Engineer: What surface of the target does the binder cover?

Analyst: The target is a phosphopantetheine attachment protein from Bacillus thuringiensis, or perhaps one domain of it. The binder, a nanobody, covers a mostly helical face: a greasy patch of isoleucine and phenylalanine, edged by threonine, serine and asparagine, with some exposed backbone in reach. Everything here, structures and outcomes alike, is a computed prediction rather than an assay result, so whether any design really binds is unknown.

Engineer: These are the two chains, each numbered sequentially from its first residue.
Target: MTLRNFIYEKFEIVESDEDFKNDVDLFNYGFIDSLGATVLNAFIEDTFSIEITTKDVMTFPLNTINEITEFISIKIGEKK
Starting nanobody: EVQLVESGGGLVQAGGSLRLSCVASGISIEGSFMAWYRQPPGNERDWVATIIDDTPVYADSVKGRFTVSRDNAKNTLYLQMNSLEPEDTATYYCWDNEDEIWGQGTLVTVSS
In the starting model, which binder residues meet that surface?

Analyst: The binder's Phe33, Tyr37 and Trp95 pack on the target's Ile76, and Phe33 also reaches target Phe48 and Ile72. In CDR2, the binder's Thr50 and Val57 pack on target Thr69, while Ile52 packs on target Thr2. The binder's Arg45 hydrogen-bonds to the backbone of target Gly77 and Lys79.

Engineer: Start with E30S, in CDR1. What does swapping a charged side chain for a small polar one do?

Analyst: Predicted affinity is about the same, so the starting design remains the current lead. Neither Glu30 nor Ser30 on the binder keeps a steady contact with the target, which probably explains the indifference.

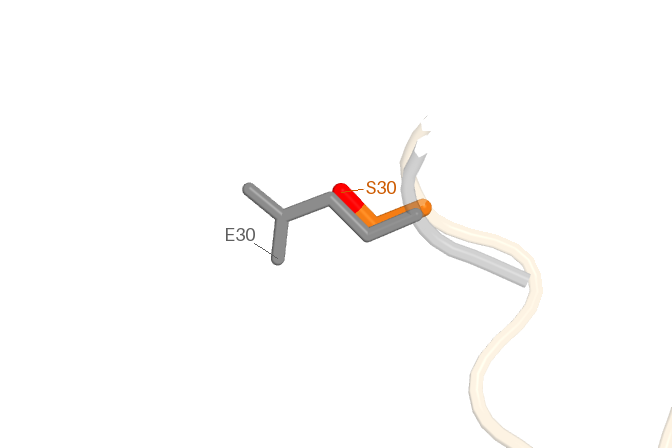
Close-up of E30S, with the old side chain gray and the new one orange; no target residue is close enough to be drawn. Here and below, any dashes link polar atoms that lie close in one sampled model; the text counts only contacts that most of the models share.

Engineer: Next is D53Y + V57R, two changes in CDR2. How does this mutant compare?

Analyst: It is predicted to bind far worse, and the current lead stays. In the lead, the binder's Val57 packs on target Asn66 and Thr69, and Asp53 just reaches target Thr2. The mutant's modelled pose is too uncertain to read new contacts from. One possible reason is that a long, charged arginine replaces a compact greasy side chain at 57, but the two changes are not separated.

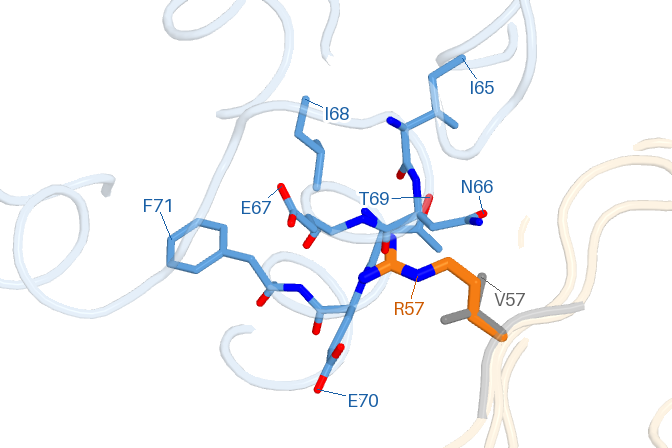
Close-up of V57R laid onto the earlier design's pose, with target Ile65, Asn66, Glu67, Ile68, Thr69, Glu70 and Phe71.

Engineer: I52D also sits in CDR2, and puts an acid where there is a greasy side chain. Does it help or hurt?

Analyst: It outperforms the current lead in silico by a wide margin and becomes the new lead. The binder's Ile52 packs on target Thr2. Asp52 keeps that packing and adds a side-chain hydrogen bond to the backbone of target Leu3. That bond likely drives the gain, since isoleucine's side chain cannot form one.

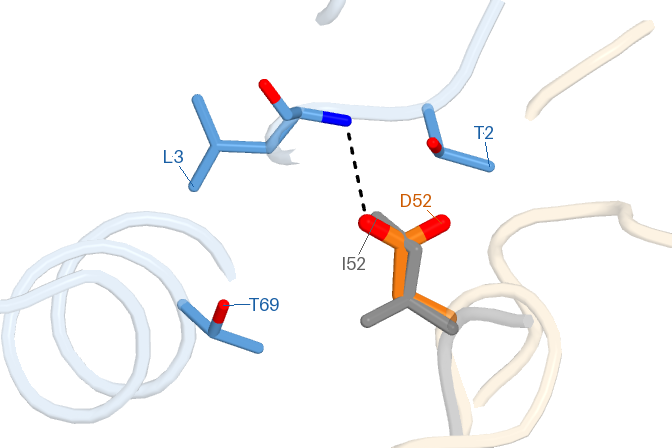
Close-up of I52D, with target Thr2, Leu3 and Thr69.

Engineer: With Asp52 in place, take S32D + E98K: an acid added in CDR1 and an acid turned basic in CDR3.

Analyst: No real difference is predicted, and the current lead is kept. None of the old or new side chains at binder positions 32 and 98 holds a steady target contact, which fits the flat result.

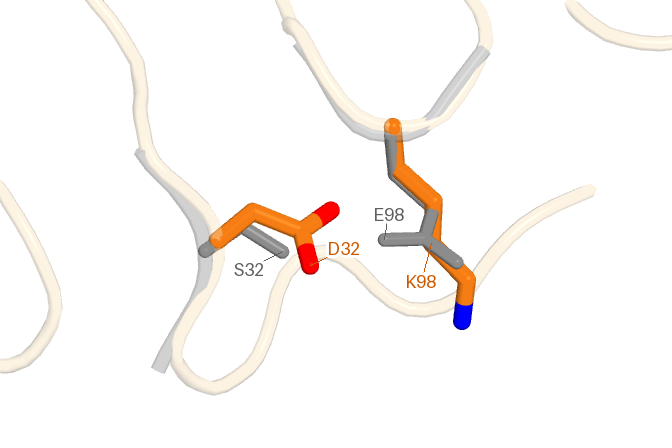
Close-up of S32D + E98K; no target residue is close enough to be drawn.

Engineer: F33L trims an aromatic side chain in CDR1 to a smaller greasy one. Is that tolerated?

Analyst: Not well: the mutant is predicted to bind worse, so Phe33 stays in the current lead. There, the binder's Phe33 packs on target Phe48, Thr69, Ile72 and Ile76, whereas Leu33 packs only on Phe48. The binder's Asn97 also loses its hydrogen bond to the backbone of target Thr47. The smaller side chain probably covers too little of the greasy patch.

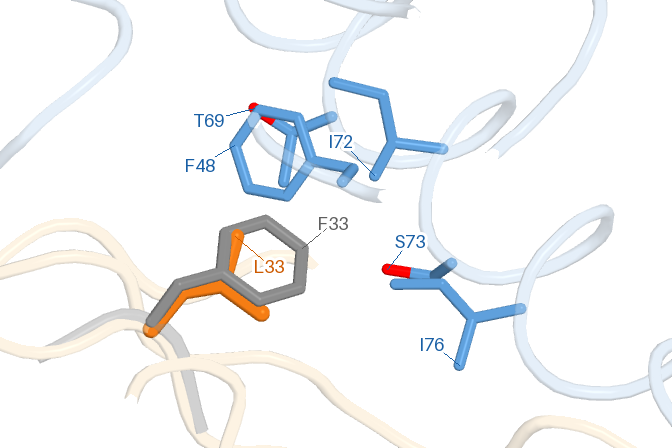
Close-up of F33L, with target Phe48, Thr69, Ile72, Ser73 and Ile76.

Engineer: Now D53H + N97K, one change in CDR2 and one in CDR3.

Analyst: This mutant underperforms in silico, and the current lead is unchanged. The contacts don't say why. His53 packs on target Thr2 as Asp53 does. Lys97 keeps the hydrogen bond to the backbone of target Thr47 and the packing on Phe48, and adds packing on Thr47. Even the binder's Trp47 gains a contact, with target Ile74. Neither change can be blamed on its own.

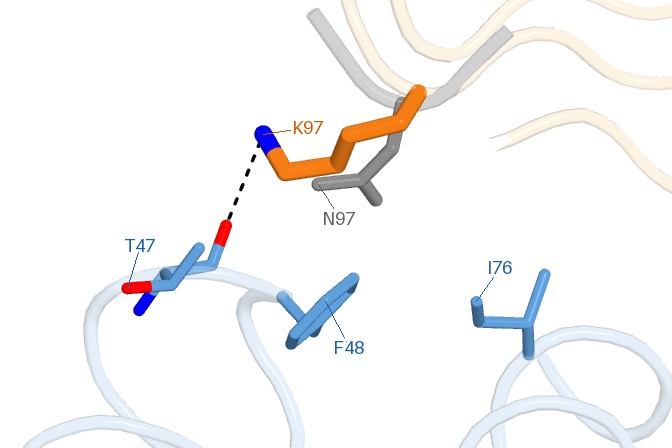
Close-up of N97K, with target Thr47, Phe48 and Ile76.

Engineer: D52N + E100S removes two acids, one in CDR2 and one in CDR3. What is the prediction?

Analyst: Predicted affinity is lower, so both acids stay in the current lead. The binder's Asp52 gives up its hydrogen bond to the backbone of target Leu3, and Asn52 only grazes Thr2, Leu3 and Thr69. Ser100 makes no steady contact, where Glu100 hydrogen-bonds to target Ser49. Phe33's packing on Ile76 and Asn97's bond to the Thr47 backbone go too. Lost polar contacts plausibly explain the drop, but not which change matters more.

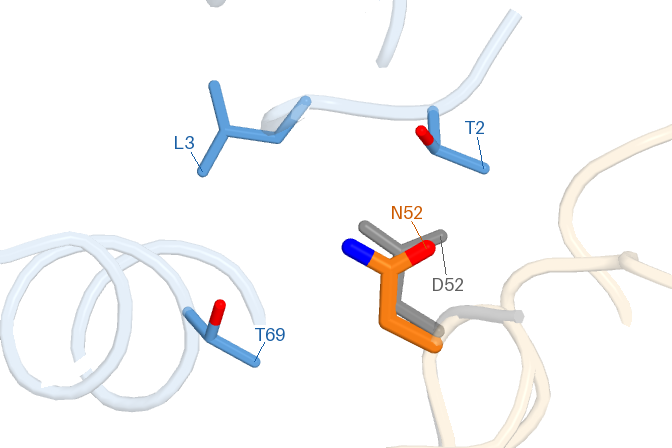
Close-up of D52N, with target Thr2, Leu3 and Thr69.

Engineer: What about G31Y + D52R, which adds bulk in CDR1 and reverses the charge at 52?

Analyst: The mutant is expected to hurt binding badly, and the current lead holds. Before the changes, the binder's Gly31 lightly touches target Thr2, while Asp52 packs there and bonds to the Leu3 backbone. Afterwards the modelled pose is not reliable enough to assign contacts. Two much larger side chains may be hard to fit here, though their effects can't be told apart.

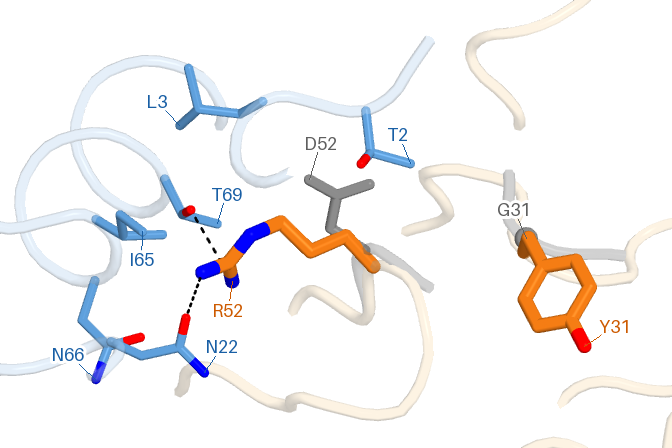
Close-up of G31Y + D52R, with target Thr2, Leu3, Asn22, Ile65, Asn66 and Thr69.

Engineer: S28T is a small change in CDR1, adding one methyl group. Any effect?

Analyst: None worth acting on: predicted affinity is essentially level, and the current lead keeps Ser28. Neither side chain makes a steady contact with the target, so there is little for the methyl group to alter.

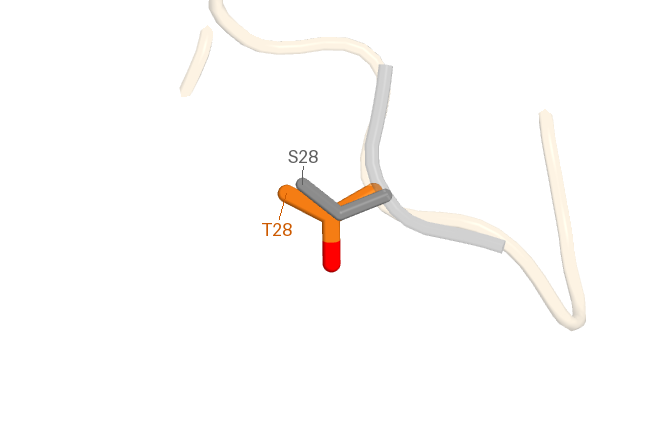
Close-up of S28T; no target residue is close enough to be drawn.

Engineer: T50D places an acid in the middle of CDR2's contact area. Does it behave like the acid at 52?

Analyst: No, it is predicted to bind worse than the current lead, which retains Thr50. The binder's Thr50 packs on target Thr69 and hydrogen-bonds to target Ser73. Asp50 keeps the bond and packs on Ser73, but loses Thr69. Giving up that packing for a charged group is the likely cost.

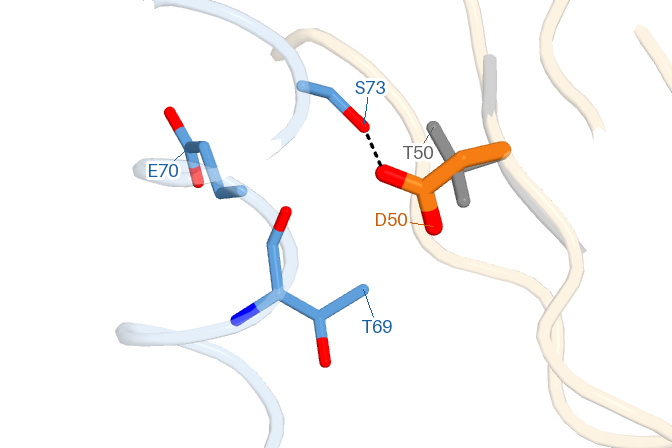
Close-up of T50D, with target Thr69, Glu70 and Ser73.

Engineer: F33L + T50Y shrinks one side chain and enlarges its neighbor in the interface. Can the two compensate?

Analyst: The predictions say no: this mutant is far worse, and the current lead stands. The binder's Phe33 and Thr50 both pack on target Thr69 in the lead, but the mutant has no trustworthy pose to compare. F33L alone already lowers predicted affinity. The steeper fall here suggests that bulky Tyr50 doesn't make up for it.

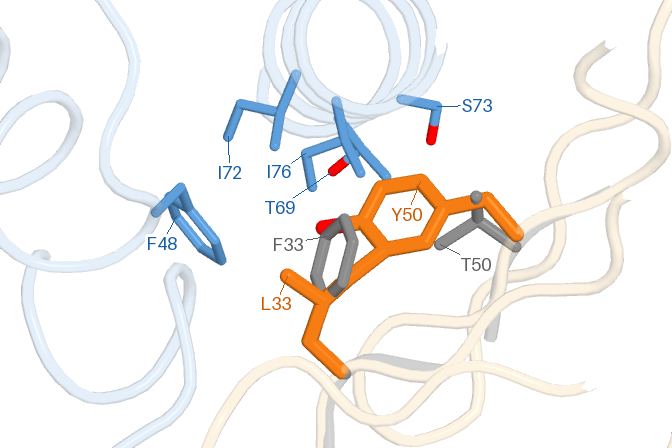
Close-up of F33L + T50Y, with target Phe48, Thr69, Ile72, Ser73 and Ile76.

Engineer: W95Y swaps one aromatic side chain for another in CDR3.

Analyst: It comes out about even with the current lead, which keeps Trp95. Both the binder's Trp95 and Tyr95 pack on target Ile76, so either aromatic ring probably serves.

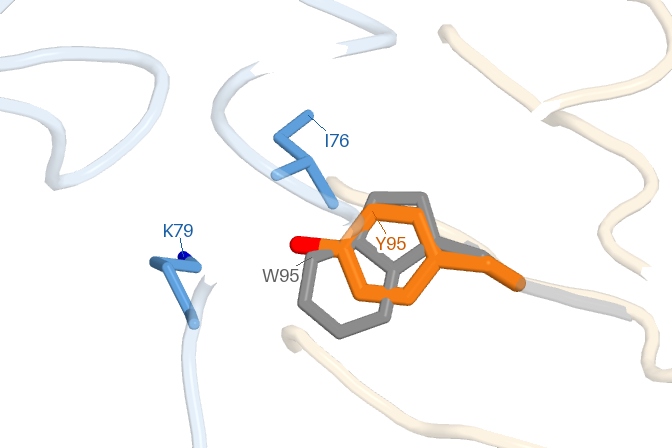
Close-up of W95Y, with target Ile76 and Lys79.

Engineer: S32D + D53G + D99A makes three changes, in CDR1, CDR2 and CDR3. Where does it land?

Analyst: It is predicted to bind better and becomes the current lead, carrying all three changes. The contacts don't explain the gain. Gly53 merely brushes target Thr2, where Asp53 packs on it, and the binder's Glu100 loses its hydrogen bond to target Ser49. Positions 32 and 99 make no steady contact before or after. The credit belongs to the set.

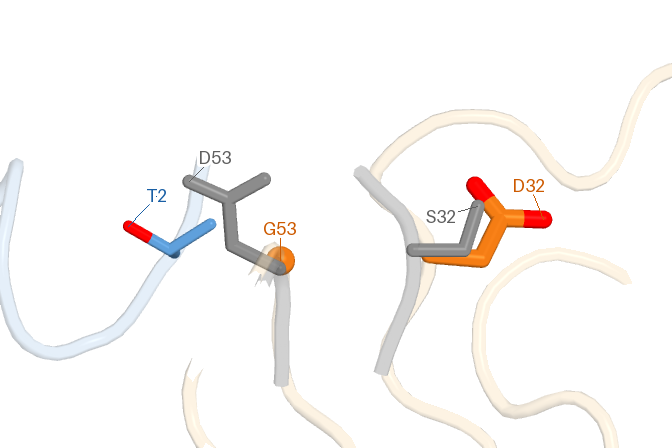
Close-up of S32D + D53G, with target Thr2.

Engineer: On that background, P56L + E98K changes a CDR2 proline to leucine and a CDR3 acid to lysine.

Analyst: Predicted affinity is higher again, so this mutant is the new current lead. The binder's Leu56 makes only slight contact with target Asn66, and Lys98 makes no steady contact. Elsewhere, binder Thr55 now packs on target Thr69, Trp102 packs on Ile76, and Glu100 regains its bond to Ser49, while Phe33 loses Thr69. Those indirect gains may account for the improvement, but they can't be assigned to either change.

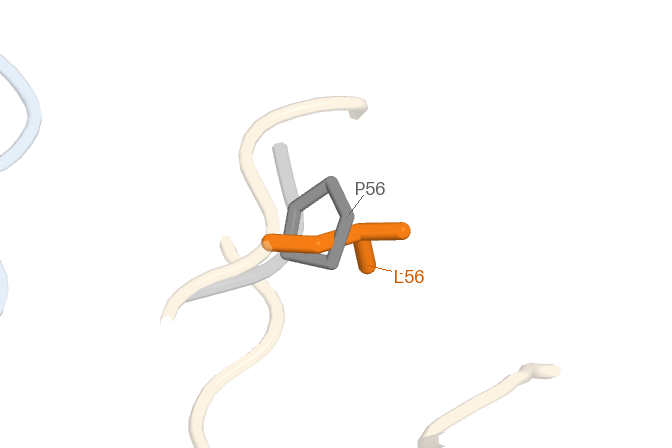
Close-up of P56L; no target residue is close enough to be drawn.

Engineer: D52T + W95Q puts smaller or more polar side chains at two contact positions. What happens?

Analyst: The mutant is predicted to bind far worse, leaving the current lead in place. Thr52 has only light contact with target Thr2 and Thr69, without Asp52's bond to the Leu3 backbone. Gln95 barely reaches Ile76, where Trp95 packs. The binder's Phe33 and Asn97 gain packing on Thr69 and Ile76, but Tyr37 and Thr55 lose packing and Asn97 loses its Thr47 backbone bond. Weakened contacts at both sites likely contribute, in unknown shares.

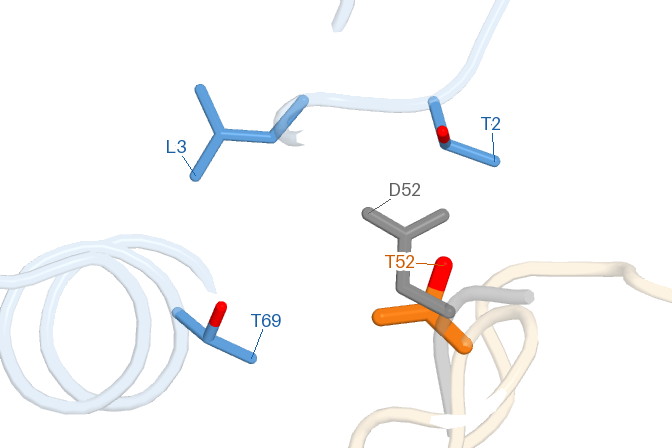
Close-up of D52T, with target Thr2, Leu3 and Thr69.

Engineer: W95M keeps position 95 greasy but drops the aromatic ring. Is the ring needed?

Analyst: Apparently not: this mutant is predicted to match the current lead, which still keeps Trp95. Met95 packs on target Ile76 as Trp95 does. Around it, binder Phe33 gains Thr69, while Tyr37 and Trp102 lose Ile76 and Glu100 loses Ser49. A flexible greasy side chain seems sufficient.

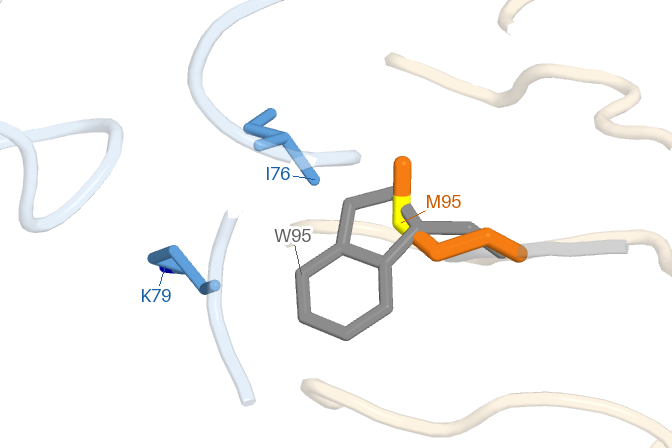
Close-up of W95M, with target Ile76 and Lys79.

Engineer: T55N is a polar-for-polar change in CDR2.

Analyst: It neither helps nor hurts appreciably in silico, and the current lead retains Thr55. The binder's Thr55 hydrogen-bonds to target Asn22 and packs on Thr69. Asn55 bonds to Asn22 and Asn66 and packs on Asn22, but no longer on Thr69. The added polar contact may simply offset the lost packing.

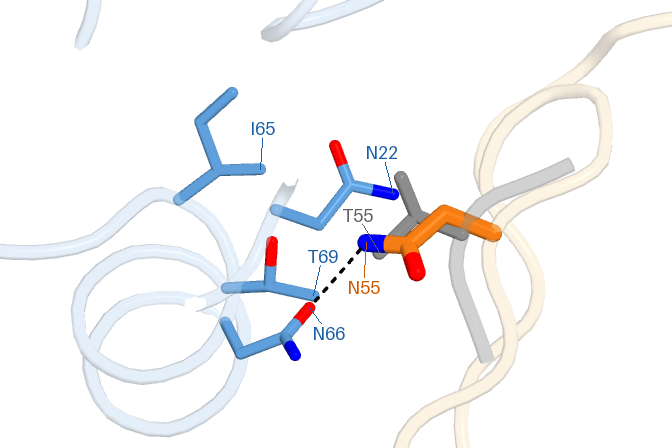
Close-up of T55N, with target Asn22, Ile65, Asn66 and Thr69.

Engineer: And S28D, which brings a negative charge to CDR1?

Analyst: Predicted affinity barely moves, and the current lead is unchanged. Like Ser28, the binder's Asp28 has no steady contact with the target, so the added charge appears to have little to act on.

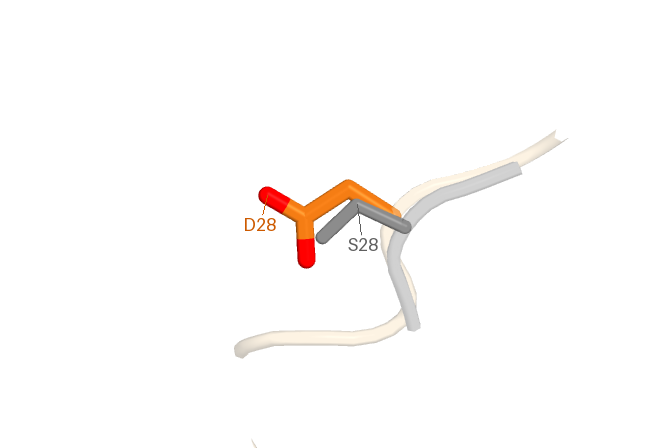
Close-up of S28D; no target residue is close enough to be drawn.

Engineer: Which design finishes on top, then?

Analyst: The mutant that adds P56L + E98K. It also carries I52D and S32D + D53G + D99A, and it is predicted to bind far better than the starting design.
Final nanobody: EVQLVESGGGLVQAGGSLRLSCVASGISIEGDFMAWYRQPPGNERDWVATIDGDTLVYADSVKGRFTVSRDNAKNTLYLQMNSLEPEDTATYYCWDNKAEIWGQGTLVTVSS

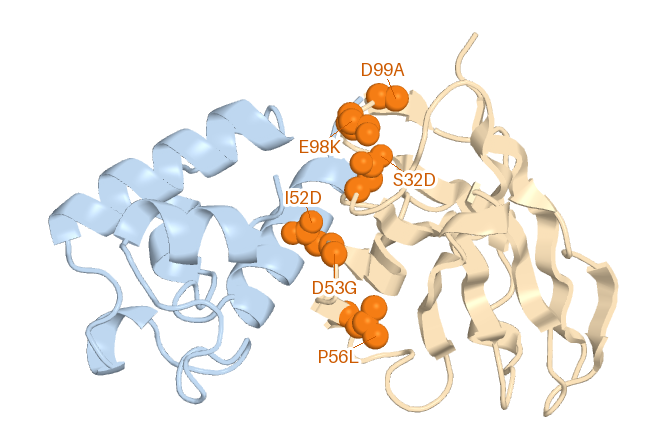
The whole final complex, with the target pale blue, the binder pale orange, and the side chains that differ from the start as orange spheres.

Engineer: What does this target want from a binder?

Analyst: The predictions favor a greasy center with well-placed polar contacts around it. At binder position 33, keep phenylalanine, which spreads over target Phe48, Ile72 and Ile76; leucine alone is worse. Position 95 needs a sizeable side chain that packs on target Ile76. Tryptophan, tyrosine and methionine score alike, while glutamine appears only in a poor mutant that also changes 52.

Position 52 wants aspartate, which reaches the backbone of target Leu3. Its advantage over isoleucine is isolated; asparagine, arginine and threonine all accompany losses, but always with a second change. Position 50 favors threonine, small enough to pack on target Thr69 and polar enough to bond to Ser73. Aspartate there is worse, so an acid that suits 52 doesn't suit its near neighbor. Position 55 accepts threonine or asparagine.

Be wary of arginine at 57 and lysine at 97, though neither is tested alone. The bond from Glu100 to target Ser49 looks useful but not essential, since one improved mutant lacks it. Changes at 28 and 30, away from steady contact, do little. The gains from S32D + D53G + D99A and from P56L + E98K are best treated as belonging to the combinations. S32D + E98K has no clear effect on the earlier lead, which hints that the other changes matter more, but doesn't prove it.